User: Which surface of the target does this nanobody cover? The target is a tRNA-uridine aminocarboxypropyltransferase from Cellvibrionaceae, possibly a single domain of it.

Target: MTRPKCLKCNTPIARCFCDLVVATETDVEIIIWQHPSETGHAKGTVPLLTRCLTNSQLIIAEALNQADFEQRFGSTGRQLHLLFPEDDKKGANPLPLPSGKQLSLLVLDGTWRKARKLLYLNPWLTQLPRYPLINPPPSRYSIRKAEKPGQLSTLEATCAAIAQAEISTKNSQPILDAFESYLNRLSAPRTESSSDR

Starting nanobody: QVQLQESGGGLVQPGGSLTLSCAASGYTDGFLYTGWFRQAPGKENEGVAAIDTDDGDTTYADSVKGRFTISRDNAKDTVYLRMNSLKPEDTAIYYCASLGEDPGGRRFNMYWGQGTQVTVSS

Expert: It covers a helical stretch where the target's basic R113, R116 and K117 lie among W112, L119, Y120, L121 and P123, and it reaches the loop holding F84, D87 and D88. Every structure and binding effect discussed here is predicted by computation, not measured. Numbering is sequential along each chain, with no antibody scheme. Edits are always in the binder, and each variant is compared with the reference, the best design up to that point.

User: What do R106G and R107T in CDR3 do?

Expert: The variant ranks about the same, so the starting design remains the reference. Binder R106 gives up packing against target D88, and the glycine backbone hydrogen-bonds to target R130. Position 107 loses its salt bridge to target D87 and only grazes R130, while binder D55 gains a bridge to target R113. The gains and losses may cancel.

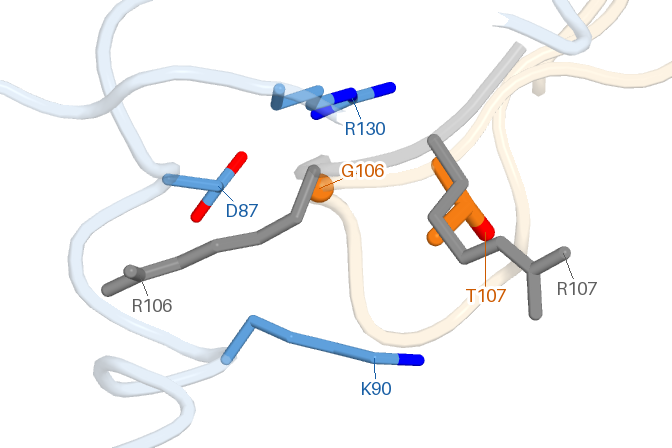
R106G and R107T near target D87, K90 and R130, with the old binder laid onto the new pose, old side chains in gray, new ones in orange and target residues in blue. Throughout, dashed lines are the polar contacts of just the one model drawn; the text goes by what most predictions agree on, which may be fewer bonds.

User: And R107T with E101D, also in CDR3?

Expert: This pair ranks better and becomes the reference. Binder E101 packs on target W112, whereas the shorter aspartate forms a salt bridge with target R116. T107 still rests against target D87 without the charge pairing, and binder D102 gains a bridge to target K89. Matching acids to basic target residues plausibly helps, though neither edit is tested alone.

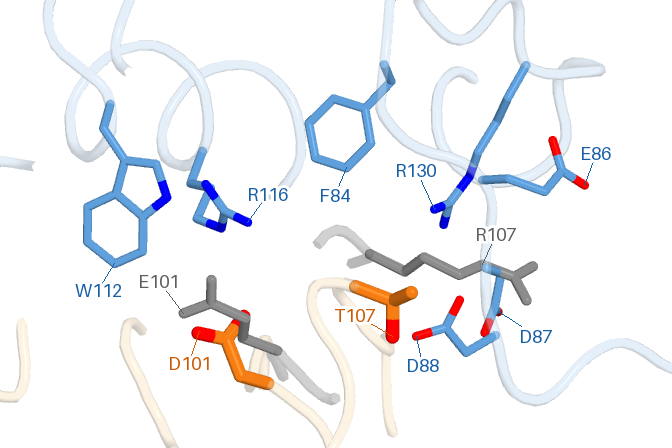
R107T and E101D with target F84, D87, D88, W112, R116 and R130.

User: What about L32G in CDR1, with A97L and F108L in CDR3?

Expert: They rank far worse, and no reliable pose emerges. In the reference, binder L32 packs on target W112 and R116, A97 makes a backbone hydrogen bond to target Y120, and F108 lies against target F84, L119, T126 and R130. Removing a packing side chain, crowding Y120 or losing the ring could each contribute.

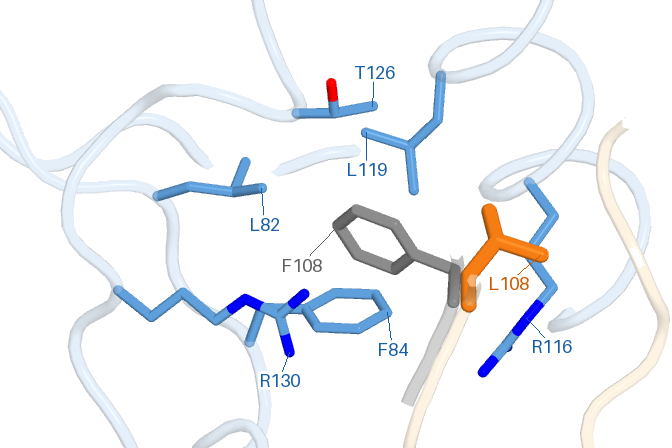
F108L laid onto the earlier design's pose, near target F84, L119, T126 and R130.

User: How do L32E, A97M and the CDR3 edit G104K fare?

Expert: Far worse than the reference, with no dependable placement on the target. Binder G104 has no stable contact to lose. Glutamate puts a charge where L32 packs against target W112, and methionine adds bulk where A97 meets target Y120, so those edits are the likelier causes.

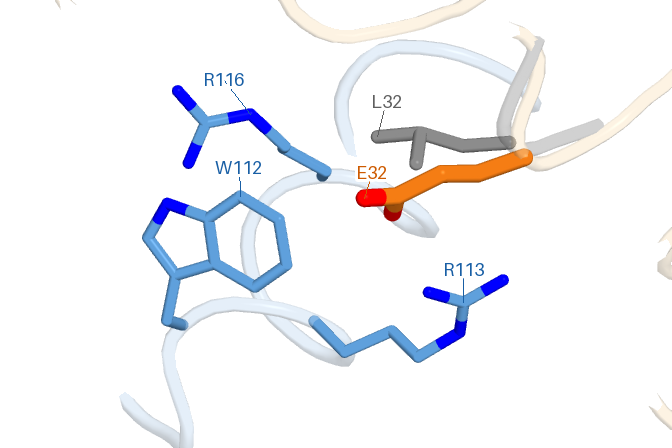
L32E laid onto the earlier design's pose, beside target W112, R113 and R116.

User: Suppose A97Y is combined with L99Y in CDR3?

Expert: That variant ranks far worse, and its binding mode is uncertain. Binder L99 normally packs on target R116 and Y120, and A97 also meets Y120. Two large rings may simply not fit around the target's tyrosine.

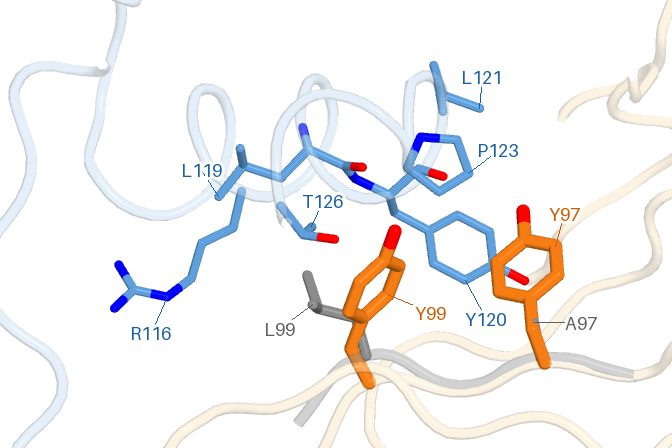
L99Y and A97Y laid onto the earlier design's pose, around target R116, L119, Y120 and P123.

User: What happens with Y33F and G35D in CDR1, plus F108Y?

Expert: The ranking is far worse, without a credible complex. Binder Y33 packs on target R116, K117 and Y120 and hydrogen-bonds to the R113 backbone, which phenylalanine cannot do. Aspartate adds a charged side chain where the G35 backbone bonds to target Y120, and F108Y brings a hydroxyl into a largely nonpolar contact. Their effects cannot be separated.

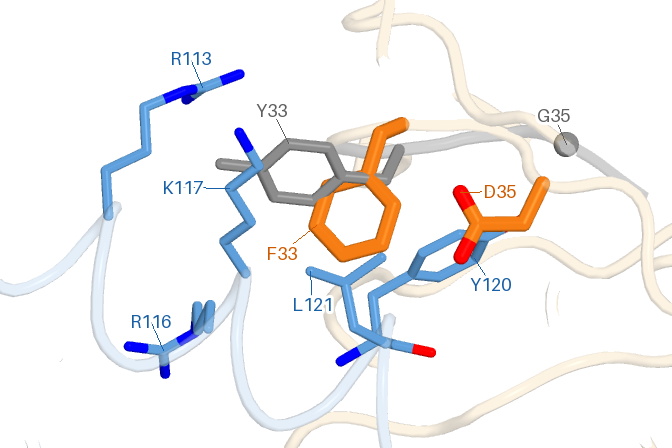
Y33F and G35D laid onto the earlier design's pose, near target R113, R116, K117 and Y120.

User: And T53R with T59M in CDR2?

Expert: Together they rank worse. Position 53 makes no lasting contact with either side chain. Methionine packs on target K117 and L121 but cannot keep the hydrogen bond from T59 to K117. The bond from binder Y33 to target R113 and the bridge from binder D102 to target K89 also vanish. The added packing apparently does not repay these polar losses.

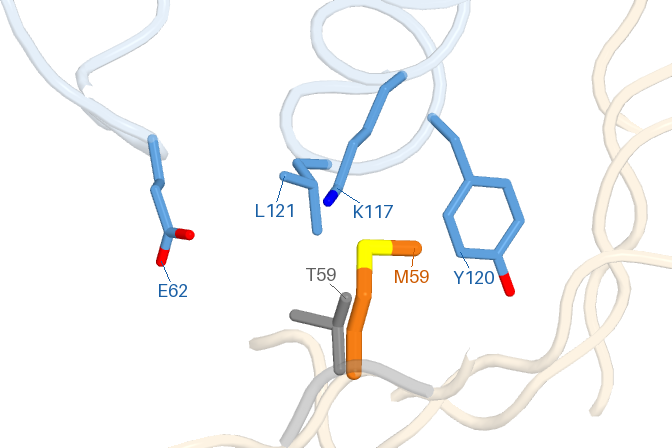
T59M with target E62, K117, Y120 and L121.

User: What comes of D54E in CDR2, with G100V and F108I in CDR3?

Expert: The variant ranks better and takes over as the reference. Binder D54 only brushes target R113, while the longer glutamate forms a salt bridge with target R116. I108 keeps the packing on target F84, trades L119 and T126 for W112, and hydrogen-bonds to R130 through its backbone. Position 100 has no consistent contact before or after, and binder Y33 loses its bond to target R113. The new bridge and the repacking are both plausible sources of the gain.

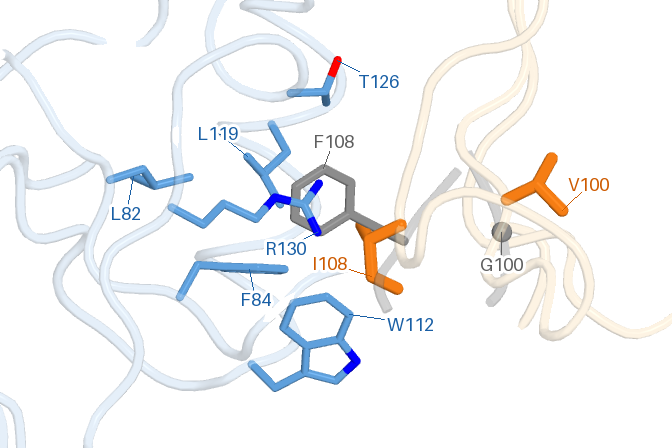
F108I and G100V with target F84, W112, L119, T126 and R130.

User: How about T58L in CDR2 and N109V in CDR3?

Expert: They rank better, and both carry forward into the reference. The contacts do not explain it: position 58 has no regular partner on the target either way, and valine gives up the hydrogen bond from binder N109 to target Q127.

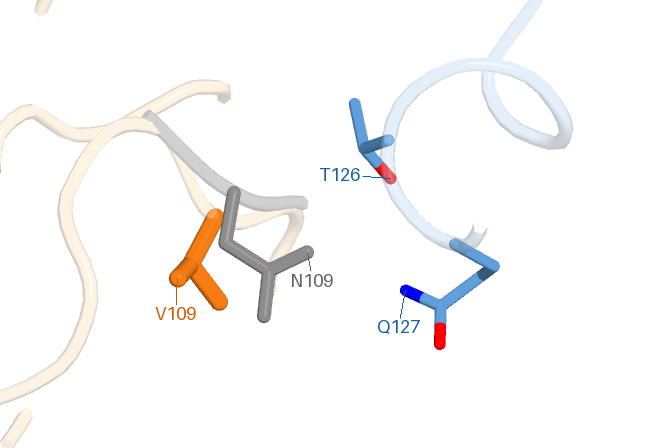
N109V beside target T126 and Q127.

User: What does Y33F do alongside G35S?

Expert: This combination ranks far worse and yields no trustworthy pose. Phenylalanine keeps the ring that packs on target R116, K117 and Y120, dropping only the hydroxyl. Serine adds a side chain where the binder backbone bonds to Y120. Crowding there is a reasonable guess, but the hydroxyl may matter too.

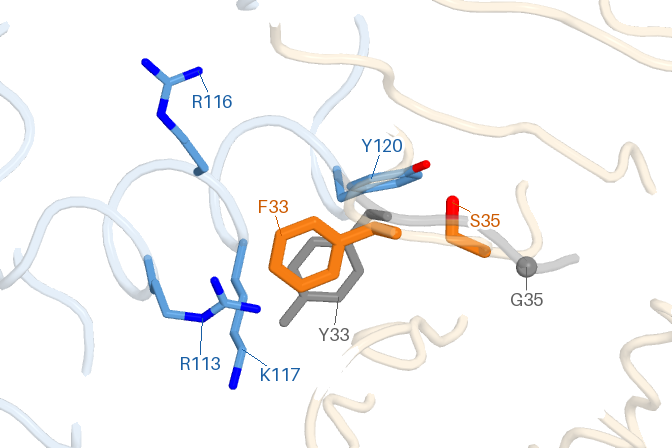
Y33F and G35S with target R113, R116, K117 and Y120.

User: And L99W, T107H and I108D, all in CDR3?

Expert: These rank far worse, leaving the complex unresolved. Binder T107 only skims target R130, so it has little to lose. Tryptophan is much bulkier than the leucine against target R116 and Y120, and aspartate puts a charge where I108 packs on target F84 and W112. Either could disrupt the fit.

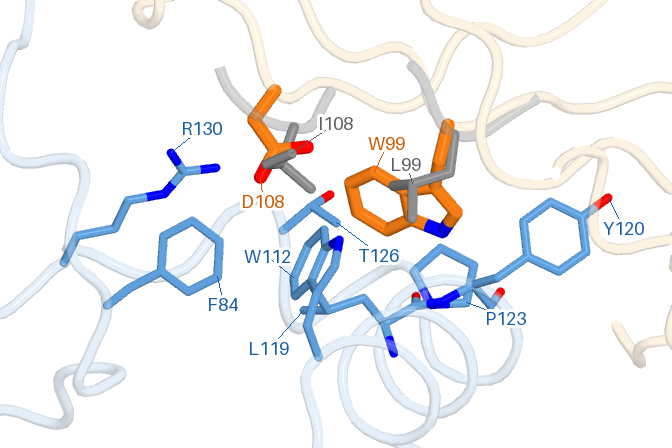
I108D and L99W laid onto the earlier design's pose, near target F84, W112, Y120 and R130.

User: What about L99N with M110R in the same loop?

Expert: The result ranks far worse, with no convincing pose. Binder L99 and M110 both pack on target Y120, and they also cover R116 and P123 respectively. A polar amide and a positive charge are probably poor substitutes on that hydrophobic patch.

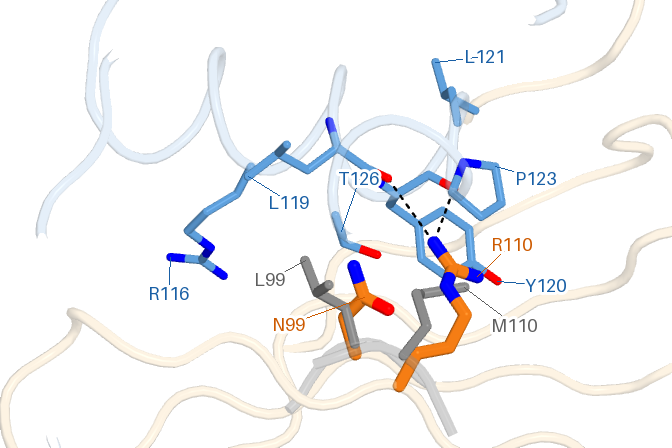
M110R and L99N with target R116, L119, Y120 and P123.

User: How do Y33I and T34I in CDR1 fare with G105R in CDR3?

Expert: They rank worse. I33 packs on the same target residues as the tyrosine, and position 34 still only grazes target Y120. Unlike the glycine, R105 engages the target, with a salt bridge to D87, a backbone bond to D88 and packing on K89. The backbone bond to Y120 from binder A97 disappears as one from W36 appears, and binder T59 stops packing on target K117. The extra loop contacts seem not to offset a shifted fit on the helix.

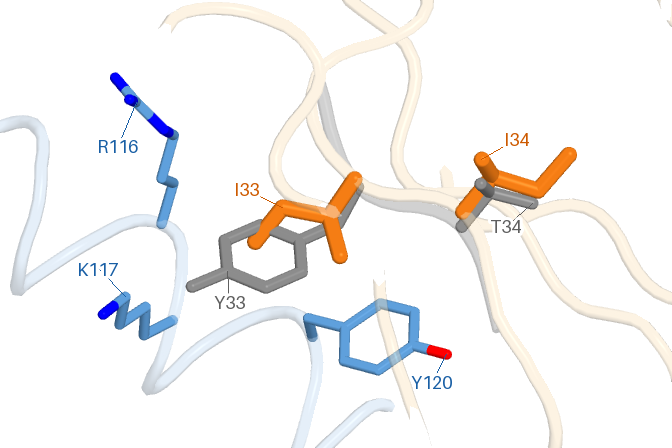
Y33I and T34I with target R116, K117 and Y120.

User: And T34D with G35N?

Expert: That pair ranks far worse, and the binder finds no reliable position. T34 has only slight contact with target Y120, while the G35 backbone bonds to it. Asparagine may obstruct that close approach, though the new charge at 34 could also disturb the binder.

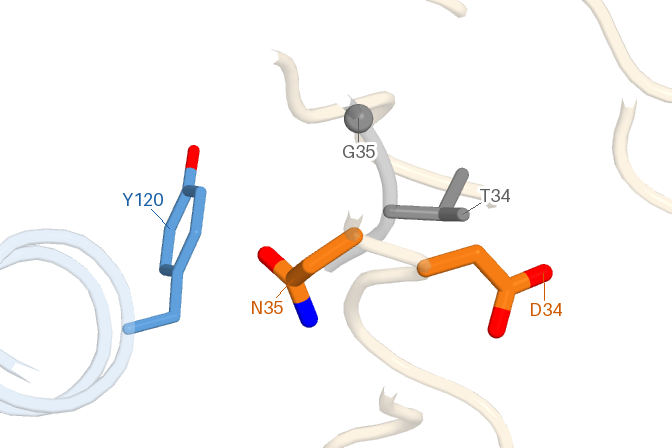
G35N and T34D beside target Y120.

User: What do A50W and D52E in CDR2 do?

Expert: The variant ranks worse. Tryptophan extends the packing at 50 from target Y120 to L121, and E52 bridges target R113 as well as R116, the partner of D52. However, binder E54 stops packing on R116, T59 stops packing on target K117, and binder R106 comes close to the like-charged target R130. The larger side chains may displace their neighbours.

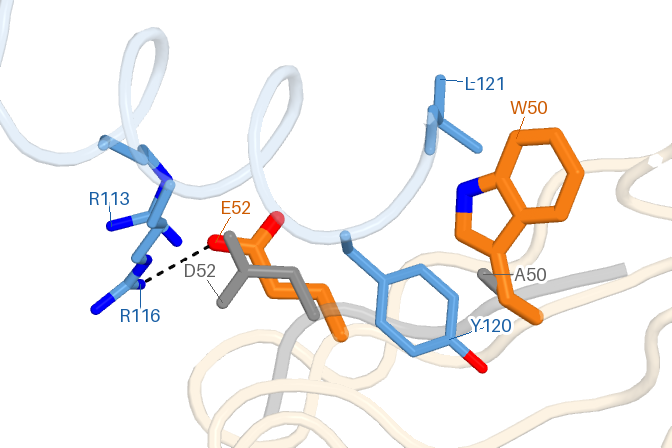
A50W and D52E with target R113, R116, Y120 and L121.

User: What about L99M and I108L?

Expert: This variant ranks worse. M99 keeps target R116 and Y120 and adds L119. L108 still packs on target F84 and W112 but lacks the backbone bond to R130. Binder D102 gains a bridge to target K89, while E54 loses its packing on R116. With hydrophobic character preserved, side-chain shape probably matters at one or both positions.

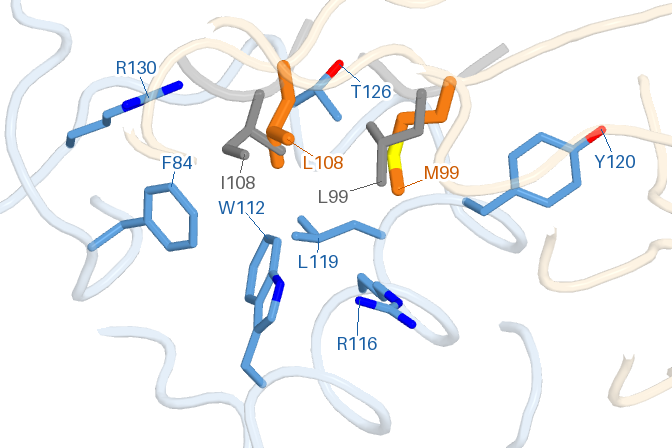
I108L and L99M with target F84, W112, R116, L119, Y120 and R130.

User: And Y33I paired with G35A?

Expert: They rank far worse, with no well-defined complex. Isoleucine at 33 can pack on target R116, K117 and Y120, as its earlier variant shows. Suspicion therefore falls on G35A, where even a methyl group may hinder the backbone bond to Y120, although this edit is not tested alone.

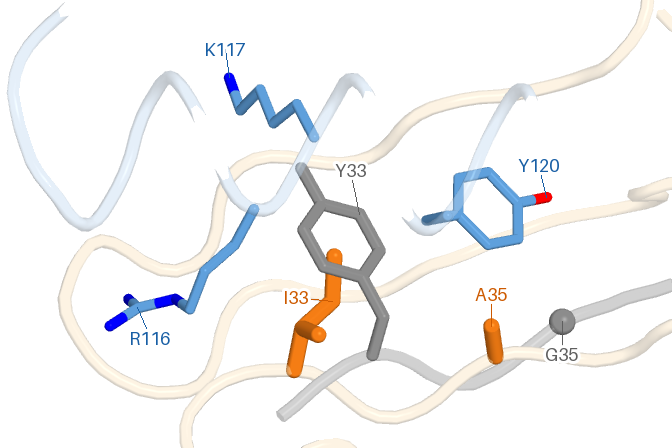
Y33I and G35A with target R116, K117 and Y120.

User: Which design is best overall, and what does this target want from a binder?

Expert: The best carries D54E, T58L, G100V, E101D, R107T, F108I and N109V. It ranks far better than the start, with a confidently predicted interface.

Final nanobody: QVQLQESGGGLVQPGGSLTLSCAASGYTDGFLYTGWFRQAPGKENEGVAAIDTEDGDLTYADSVKGRFTISRDNAKDTVYLRMNSLKPEDTAIYYCASLVDDPGGRTIVMYWGQGTQVTVSS

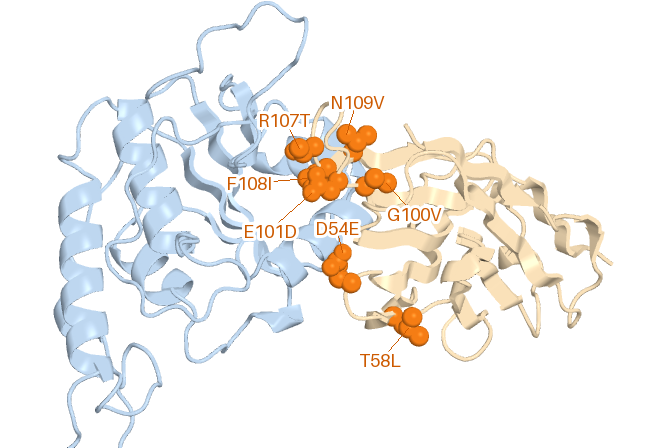
The final complex, with the target in pale blue, the binder in pale orange and side chains that differ from the start as orange spheres.

The predictions favor a close fit around target Y120. Binder G35 and A97 hydrogen-bond to it through their backbones, while Y33, F37, A50, L99 and M110 pack against it. Binder F37, M110 and the framework's own W112 cover target P123. Beside this core, binder L32 meets target W112, and the branched, nonpolar I108 packs on target F84 and W112.

They also favor acids facing the helix's basic residues. Binder D52 pairs with target R116, D55 with R113 and D57 with K117, while E54 packs on R116 and T59 hydrogen-bonds to K117.

The changes to avoid are any side chain at 35, extra bulk at 97, large rings or a polar group at 99, and charge at 32, 108 or 110. Each appears only in variants that lose a reliable pose, though always alongside other edits. Added contacts at the edges do not by themselves improve predicted binding, so the fit around target Y120 comes first.